# A nanobody against L-isoleucine-4-hydroxylase, swap by swap

Our target was L-isoleucine-4-hydroxylase from Pseudomonadota: MTDIAILGDRLTKDHHYAIDIHQFRVKTQSGRESPTTSGIHQDGQDWIFMHFIHSHNTEPVISEVHATADEAPPLLHTALEYFLETLIINDKRLYHRASNVRQISPTNMAYRDLLLVTFRQLPEQQKS

Our binder began as this nanobody: EVQLVESGGGLVQAGGSLRLSCVASGITISNLALAWYRQPPGNERDWVATIASRTTNYADSVKGRFTVSRDNAKNTLYLQMNSLEPEDTATYYCWDIVFDIWGQGTLVTVSS

Backbone model:
């Protein structure tokens, strides 16, 4: 379990952030794969909290954290599988990718649900 | 204040073993992603190993020889280094991936 309270205090201590909360469901059907992301990338955030919620009829989706955008071995290579299991990414310094969503059984729809919480630091000149 | 402090470095002969420690203060490290890096003399820092809640990952150059672990009760990250080679000579750092916090490093010298 990540200690979210300690991380939240540290992240907000010296700065103001825009916080976005997104719930995603990635679906695929019979014999198809659905991409979750394209390539090793950044999303332009300061912080990304990726919370696993639920999956049905999916092989594990591998999440990778990389030091660079190059195709090199990742720093971290893991599957989020338990309710609220969380991957935290410093999106200004590190890169990330997730493998495609793939069915276990071809007879049923497969889906994977995530809760994404992103933090983007607000510059002082952009305050309104 | 969050701090990481490495220790356990020293001089060791090739083929020997050494265990490095990284003690964290100001944050509980259980379930956090932490890494070991090393900087050989005159070179850039190189990734060595990462530990997260349920996984560990290693650079190819150290797989099978090095083991990363943590002791949650002591809030301490470890790097067990076996079958040391002269190429493992470096200053070793622990790194908090989330907070981007580095320790000051501990020097490991492997003599031939």
């Amino acid at each position: 379990m990540t200690d979210i309270a300690i991380l939240g205090d540290r992240l907000t201590k010296d700065h103001h952030y825009a916080i976005d909360i997104h719930q995603f469901r990635v679906k695929t059907q019979s014999g198809r794969e659905s991409p979750t992301t394209s390539g090793i990338h950044q999303d332009g955030q300061d912080w990304i909290f990726m919370h696993f919620i639920h999956s049905h009829n999916t092989e594990p989706v591998i999440s990778e954290v990389h030091a660079t955008a190059d195709e090199a071995p990742p720093l971290l290579h893991t599957a989020l599988e338990y309710f609220l299991e969380t991957l935290i990414i410093n999106d200004k310094r590190l890169y990330h990718r997730a493998s495609n969503v793939r069915q276990i059984s071809p007879t049923n729809m497969a889906y994977r649900d995530l809760l994404l919480v992103t933090f983007r630091q607000l510059p002082e000149q952009q305050k309104s | 204040e969050v701090q990481l402090v490495e220790s356990g470095g020293g001089l060791v002969q090739a083929g020997g073993s050494l265990r490095l420690s990284c003690v964290a203060s100001g944050i509980t490290i259980s379930n956090l992603a932490l890494a070991w890096y090393r900087q050989p003399p005159g070179n850039e820092r190189d990734w060595v190993a990462t530990i997260a809640s349920r996984t560990t990952n290693y650079a190819d150059s150290v797989k099978g020889r090095f083991t990363v672990s943590r002791d949650n009760a002591k809030n301490t990250l470890y790097l067990q280094m076996n079958s040391l080679e002269p190429e493992d000579t470096a200053t070793y750092y622990c790194w908090d991936i989330v907070f981007d916090i580095w320790g000051q490093g501990t020097l490991v010298t492997v003599s031939s």

The site combined a helix bearing Leu7 and Arg10, strands including Leu75 to Thr78, and neighboring loops. Numbering runs sequentially along each chain, not by an antibody scheme. Every structure and outcome here is a model's prediction, untested at the bench. Each variant was built from, and compared with, the best design so far, which I'll call the parent sequence.

## CDR2 and the target's strand

The modelled interface after N31L+T50L+I101Y was plausibly far less stable. The binder's Thr50 had hydrogen-bonded to the target's Leu75 backbone, and its Ile101 had rested against target Arg10. Leucine lacks threonine's hydroxyl, which may have mattered, but the variant could not be placed reliably.

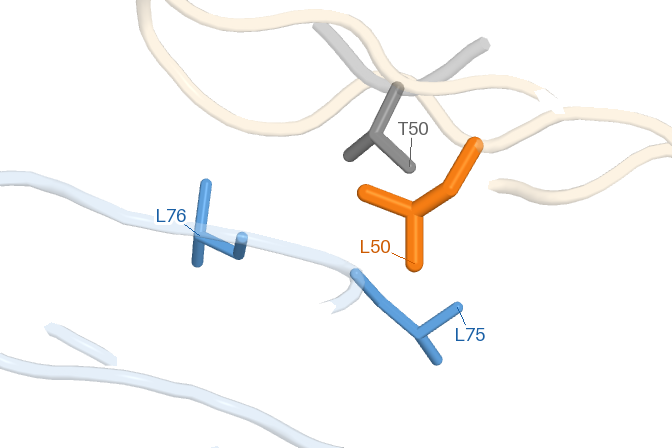
T50L beside target Leu75 and Leu76, with the old side chain gray, the new one orange and target residues blue. These views use one predicted model apiece and draw its polar contacts as dashes; the text goes by what most predictions agree on, which may be fewer bonds.

Model output for T28S+A52S+T55S+N57D indicated impaired binding. The binder's Ala52, Thr55 and Asn57 had lined the target's Leu76 to Thr78, with Asn57 bonding to the His77 backbone. No dependable complex emerged; perhaps the more polar, charged face suited that strand poorly.

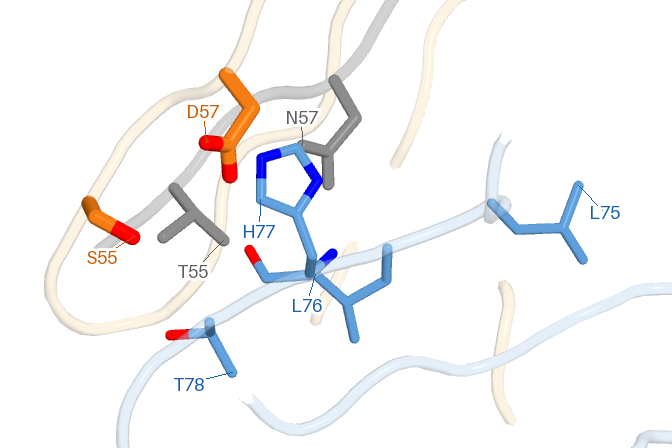
N57D+T55S along target Leu75 to Thr78.

The T55Y+N57S+D100Q variant's predicted affinity fell sharply. A bulky ring replaced the threonine beside target Thr78, binder position 57 became shorter, and the charge paired with target Arg93 disappeared. With the new geometry uncertain, I can't separate those effects.

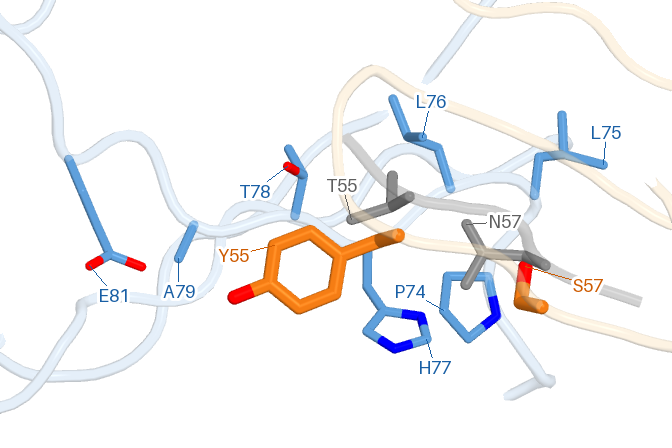
T55Y+N57S with target Pro74 to Ala79 and Glu81.

After S30G+L32K+N57Y, the computed interface looked much less stable. The binder's Leu32 had touched target Leu7, an unlikely partner for charged lysine, and tyrosine may have crowded the strand where binder Asn57 had fitted. The model offered no clear arrangement to check this against.

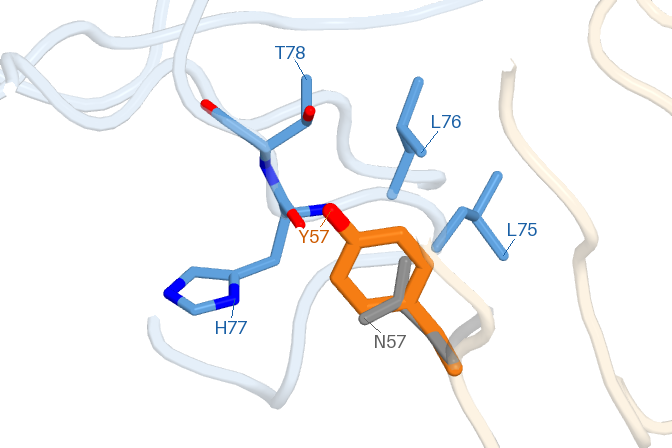
N57Y, overlaid on the parent's pose, near target Leu75 to Thr78.

For R54S+T55V+D100M, the model reported weaker binding. The binder's Arg54 had bonded to the target's Ala79 backbone, leaned on Tyr82 and formed a salt bridge with Glu85. Serine has neither that reach nor that charge, a possible cause, although the new contacts were unresolved.

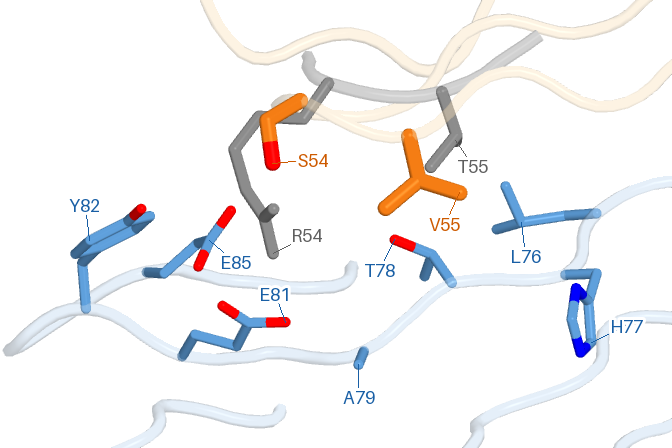
R54S+T55V with target Thr78, Ala79, Tyr82 and Glu85.

The T50R+F99L+I101T variant's expected affinity decreased greatly. A long, charged side chain replaced the threonine beside target Leu75 and Leu76, while both CDR3 residues touching target Arg10 shrank. Either change could have hurt, and no convincing placement was found.

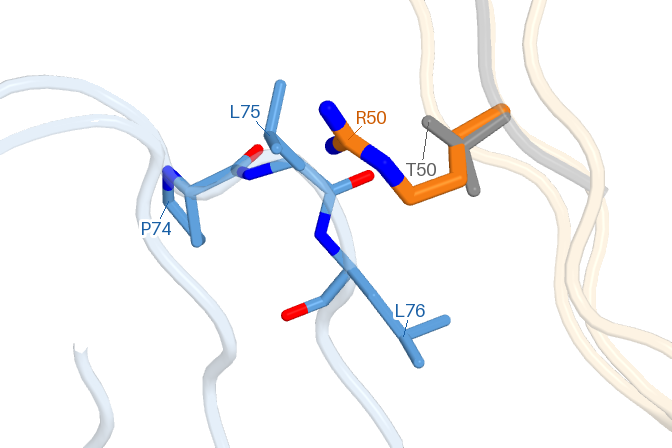
T50R, superimposed on the parent's pose, by target Pro74 to Leu76.

## CDR1, CDR3 and the helix side

The modelled interface after I27V+S30G+N31Y+D100T was plausibly about as stable as before. Where the binder's Asn31 had lacked a steady partner, Tyr31 lay against target Asp3 and Ile4 and bonded to the Met1 backbone. Binder position 100 traded its salt bridge to target Arg93 for a hydrogen bond and contact with Leu94. Gains and losses may have cancelled, and the parent sequence stayed.

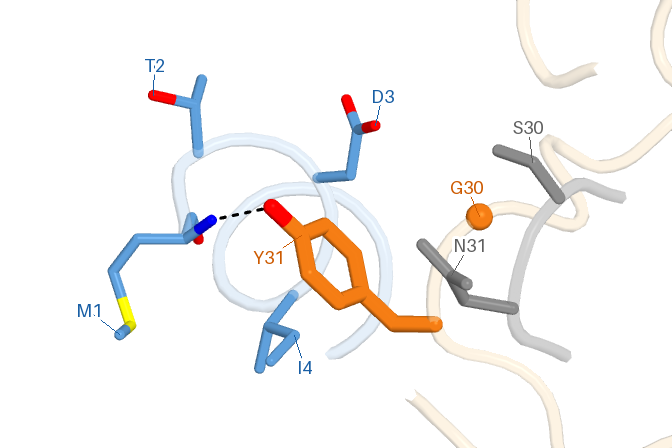
N31Y+S30G beside target Met1 to Ile4.

Model output for G26E+T28S+A33P showed improved binding. None of these binder positions had held a steady contact. Now Glu26 made a salt bridge and a backbone hydrogen bond to target Arg10, while Ser28 and Pro33 grazed target Asp3 and Ile88, respectively. CDR3 also gained backbone hydrogen bonds to target Asn90 and Trp47. Charge pairing and stiffening by proline could both have helped. All three swaps entered the parent sequence.

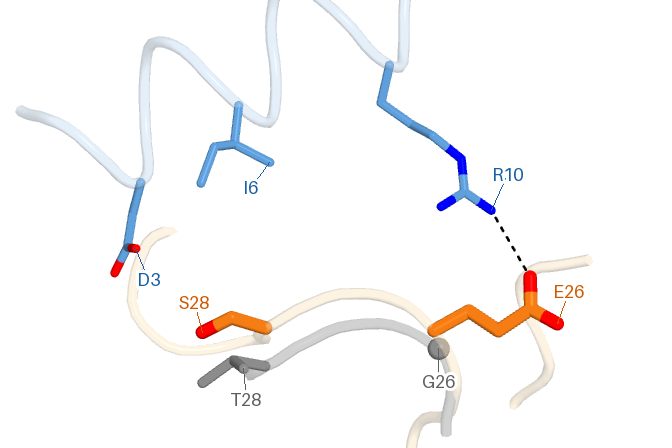
G26E+T28S with target Asp3, Ile6 and Arg10.

The I27T+S53T+V98I+D100N variant's predicted affinity decreased. The binder's Thr53 lost serine's hydrogen bond to target Glu85, and Asn100 bonded to target Arg93 without the former charge pairing. Binder Glu26 lost its salt bridge too. Ile98 still met target Leu11 and Ile88, so the polar losses seem the likelier explanation.

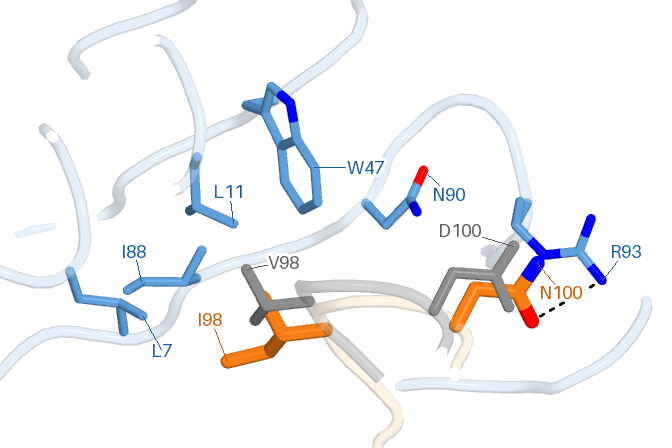
V98I+D100N among target Leu11, Trp47, Ile88 and Arg93.

## The strand and the neighboring loops

After L32S+A52V+N57L, the predicted interface appeared far less stable. Serine offered target Leu7 little nonpolar surface, valine added bulk beside target Leu76, and leucine removed an amide suited to bonding with target His77. These remain suspects only, since the complex was poorly defined.

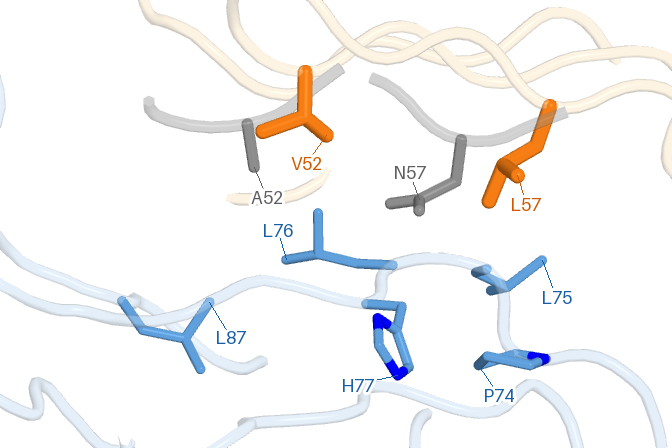
N57L+A52V near target Leu76, His77 and Leu87.

For S30D+R54M+N57D, the model returned severely impaired binding. The binder's Ser30 had bonded to target Asp3, and its Arg54 had paired with target Glu81 and Glu85. No trustworthy structure resulted, but adding acids and removing a base near those carboxylates probably invited repulsion.

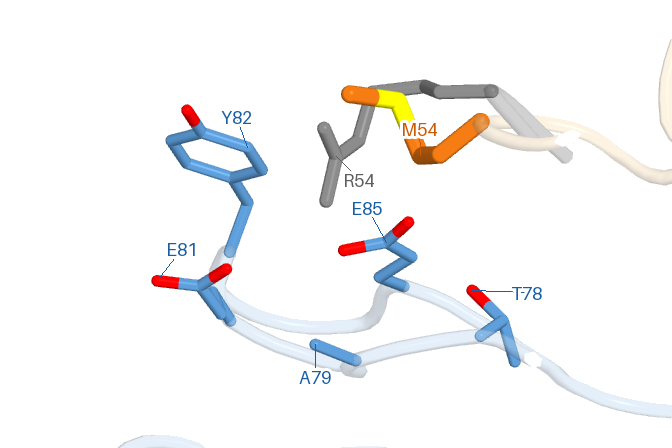
R54M with target Ala79, Glu81, Tyr82 and Glu85.

The L32N+T50R+D100Y variant's computed affinity dropped steeply. The original residues had met target Leu7, the Leu75–Leu76 stretch and Arg93, respectively; where their replacements sat was unclear. Once again, a polar residue at binder position 32 and arginine at 50 may have been poor company for leucines.

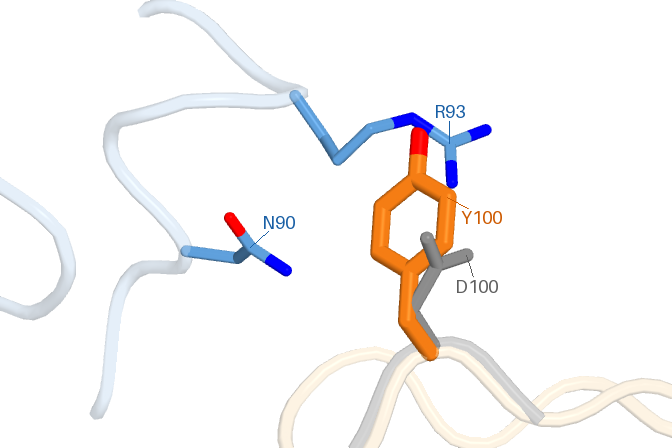
D100Y, laid onto the parent's pose, beside target Asn90 and Arg93.

## The hydrophobic surface and its rim

The modelled interface after I27L+I97L+D100L was plausibly far more stable. The binder shifted, and position 97, formerly against target Asn90 and Leu94, now met Leu75 and Leu76. Binder Leu100 lay along target Arg93 without a salt bridge, while Leu27 had no steady partner. Binder Glu26 let go of target Arg10, and Ala52 gained a backbone hydrogen bond to target Thr78. Better nonpolar packing may have outweighed the lost charge pairs. This became the parent sequence.

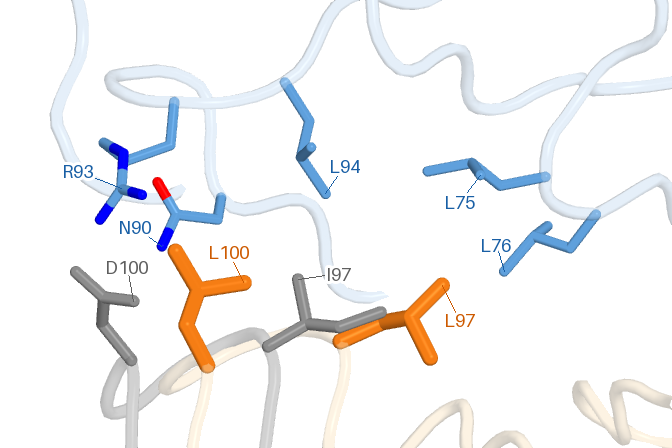
I97L+D100L with target Leu75, Leu76, Asn90, Arg93 and Leu94.

Model output for P33I+T55S+N57E pointed to impaired binding. The binder's Ile33 added contact with target Leu87, and Ser55 still engaged target Thr78. Glu57 bonded to target His77 but no longer to its backbone. The binder also moved, losing the bond from its Ala52 to target Thr78, so poorer alignment along the strand may have been the cost.

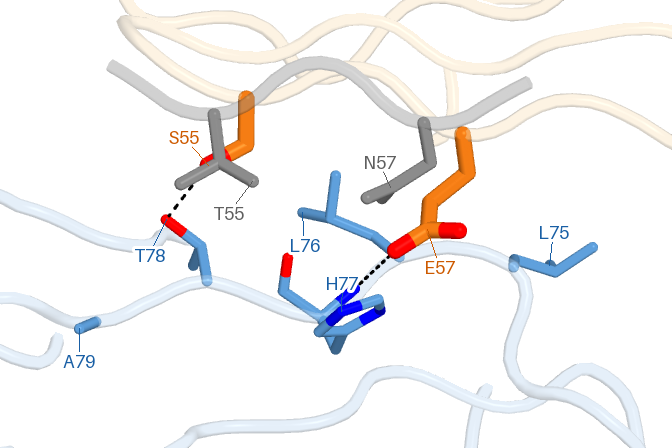
T55S+N57E along target Leu75 to Ala79.

The P33G+T50G+N57S+I101V variant's expected affinity declined. The binder's Pro33 and Thr50 had both pressed on target Leu76, which the glycines only brushed in a shifted complex. Ser57 kept the bond to the target's His77 backbone. I'd suspect lost packing and added flexibility.

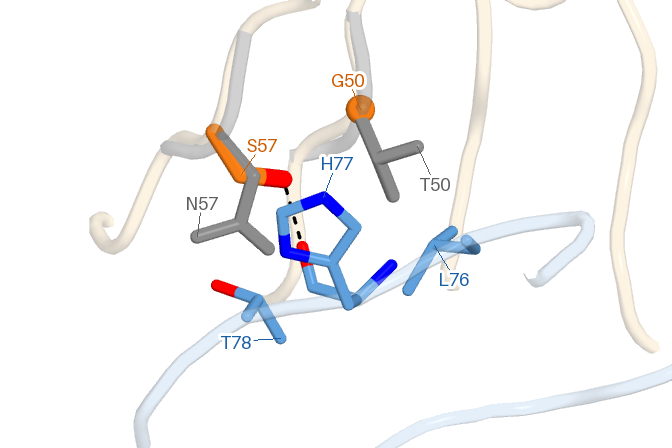
N57S+T50G near target Leu76 to Thr78, with the old binder laid onto the new pose.

After N31Y+S53N+T55I+V98F, the computed interface looked more stable. The binder's Val98 had touched target Ile88; Phe98 also reached target Leu7, Leu11, Trp47, Phe49 and Ile89, keeping its backbone bond to Asn90. Binder position 31 moved from target Ile6 to Asp3 and Ile4, and position 53 switched its hydrogen bond from target Glu85 to Thr78. Binder Ile55 touched that threonine but no longer bonded to it. Filling a hydrophobic pocket is an appealing explanation, though no swap was isolated. All four joined the parent sequence.

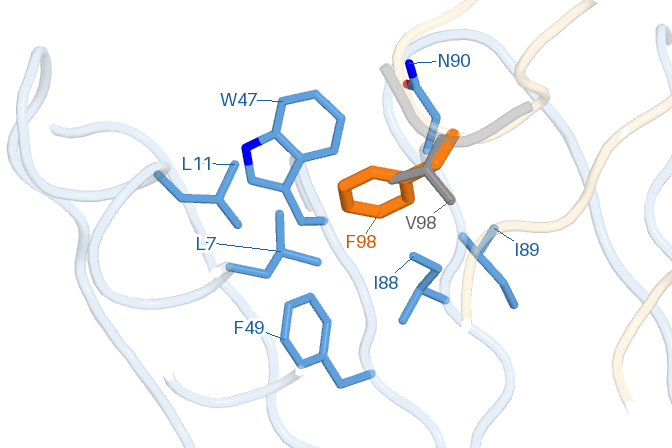
V98F amid target Leu7, Leu11, Trp47, Phe49 and Ile88 to Asn90.

For S30N+Y31F+N53Y+R54I, the model gave much weaker binding. The binder's Ser30 and Asn53 had bonded to target Asp3 and Thr78, and its Arg54 had bridged to target Glu81 and Glu85. Isoleucine cannot pair with those acids, and tyrosine may have crowded the strand, but the binder's position was left in doubt.

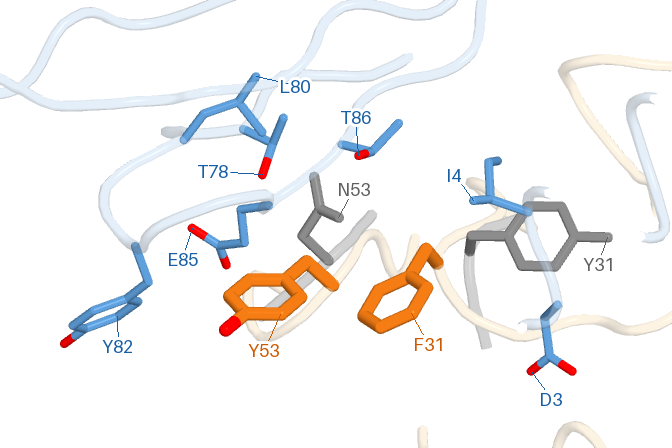
Y31F+N53Y, overlaid on the parent's pose, with target Asp3, Ile4, Thr78 and Glu85.

The N57D+L97E+F99R variant's predicted affinity decreased markedly. The binder's Asn57 had bonded to target His77, Leu97 had covered target Leu75 and Leu76, and Phe99 had met target Leu7, Leu11 and Trp47. No reliable arrangement emerged, possibly because burying charges against nonpolar surfaces is expensive.

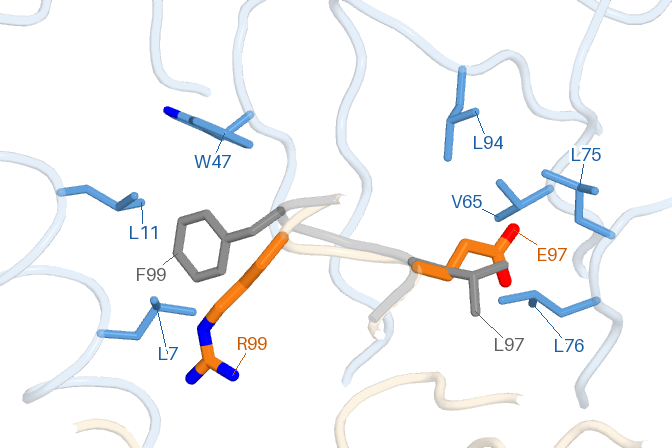
L97E+F99R, superimposed on the parent's pose, among target Leu7, Leu11, Trp47, Leu75 and Leu76.

## The interface as a whole

The best design combined G26E+T28S+A33P, I27L+I97L+D100L and N31Y+S53N+T55I+V98F. Its interface was confidently modelled, and its predicted binding far exceeded that of the starting nanobody.

Its sequence was: EVQLVESGGGLVQAGGSLRLSCVASELSISYLPLAWYRQPPGNERDWVATIANRITNYADSVKGRFTVSRDNAKNTLYLQMNSLEPEDTATYYCWDLFFLIWGQGTLVTVSS

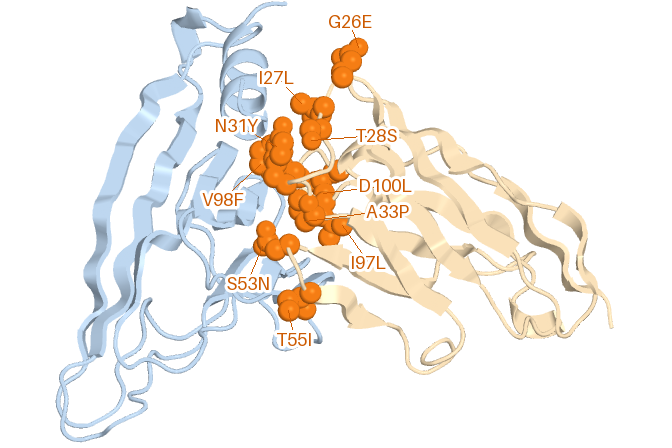
The final complex, with the target pale blue, the binder pale orange and side chains that differ from the start as orange spheres.

So what did this target want? The predictions favored a hydrophobic CDR3: leucine at 97 against target Leu75 and Leu76, and aromatic rings at 98 and 99 against target Leu7, Leu11 and Trp47. Position 100 needed no acid, since leucine served beside target Arg93 and Leu94. In CDR1, they favored Glu26 opposite target Arg10, small hydroxyl groups at 28 and 30 near target Asp3, and Tyr31 on the helix.

In CDR2, the favored design retained compact Thr50 and Ala52 on the strand, positive Arg54 by target Glu81 and Glu85, and neutral, polar Asn57 at target His77. Every variant altering one of these four fared worse, though always alongside other swaps. The predictions likewise argued against polar replacements for binder Leu32, glycines where side chains covered target Leu76, and charges aimed at the target's hydrophobic surface.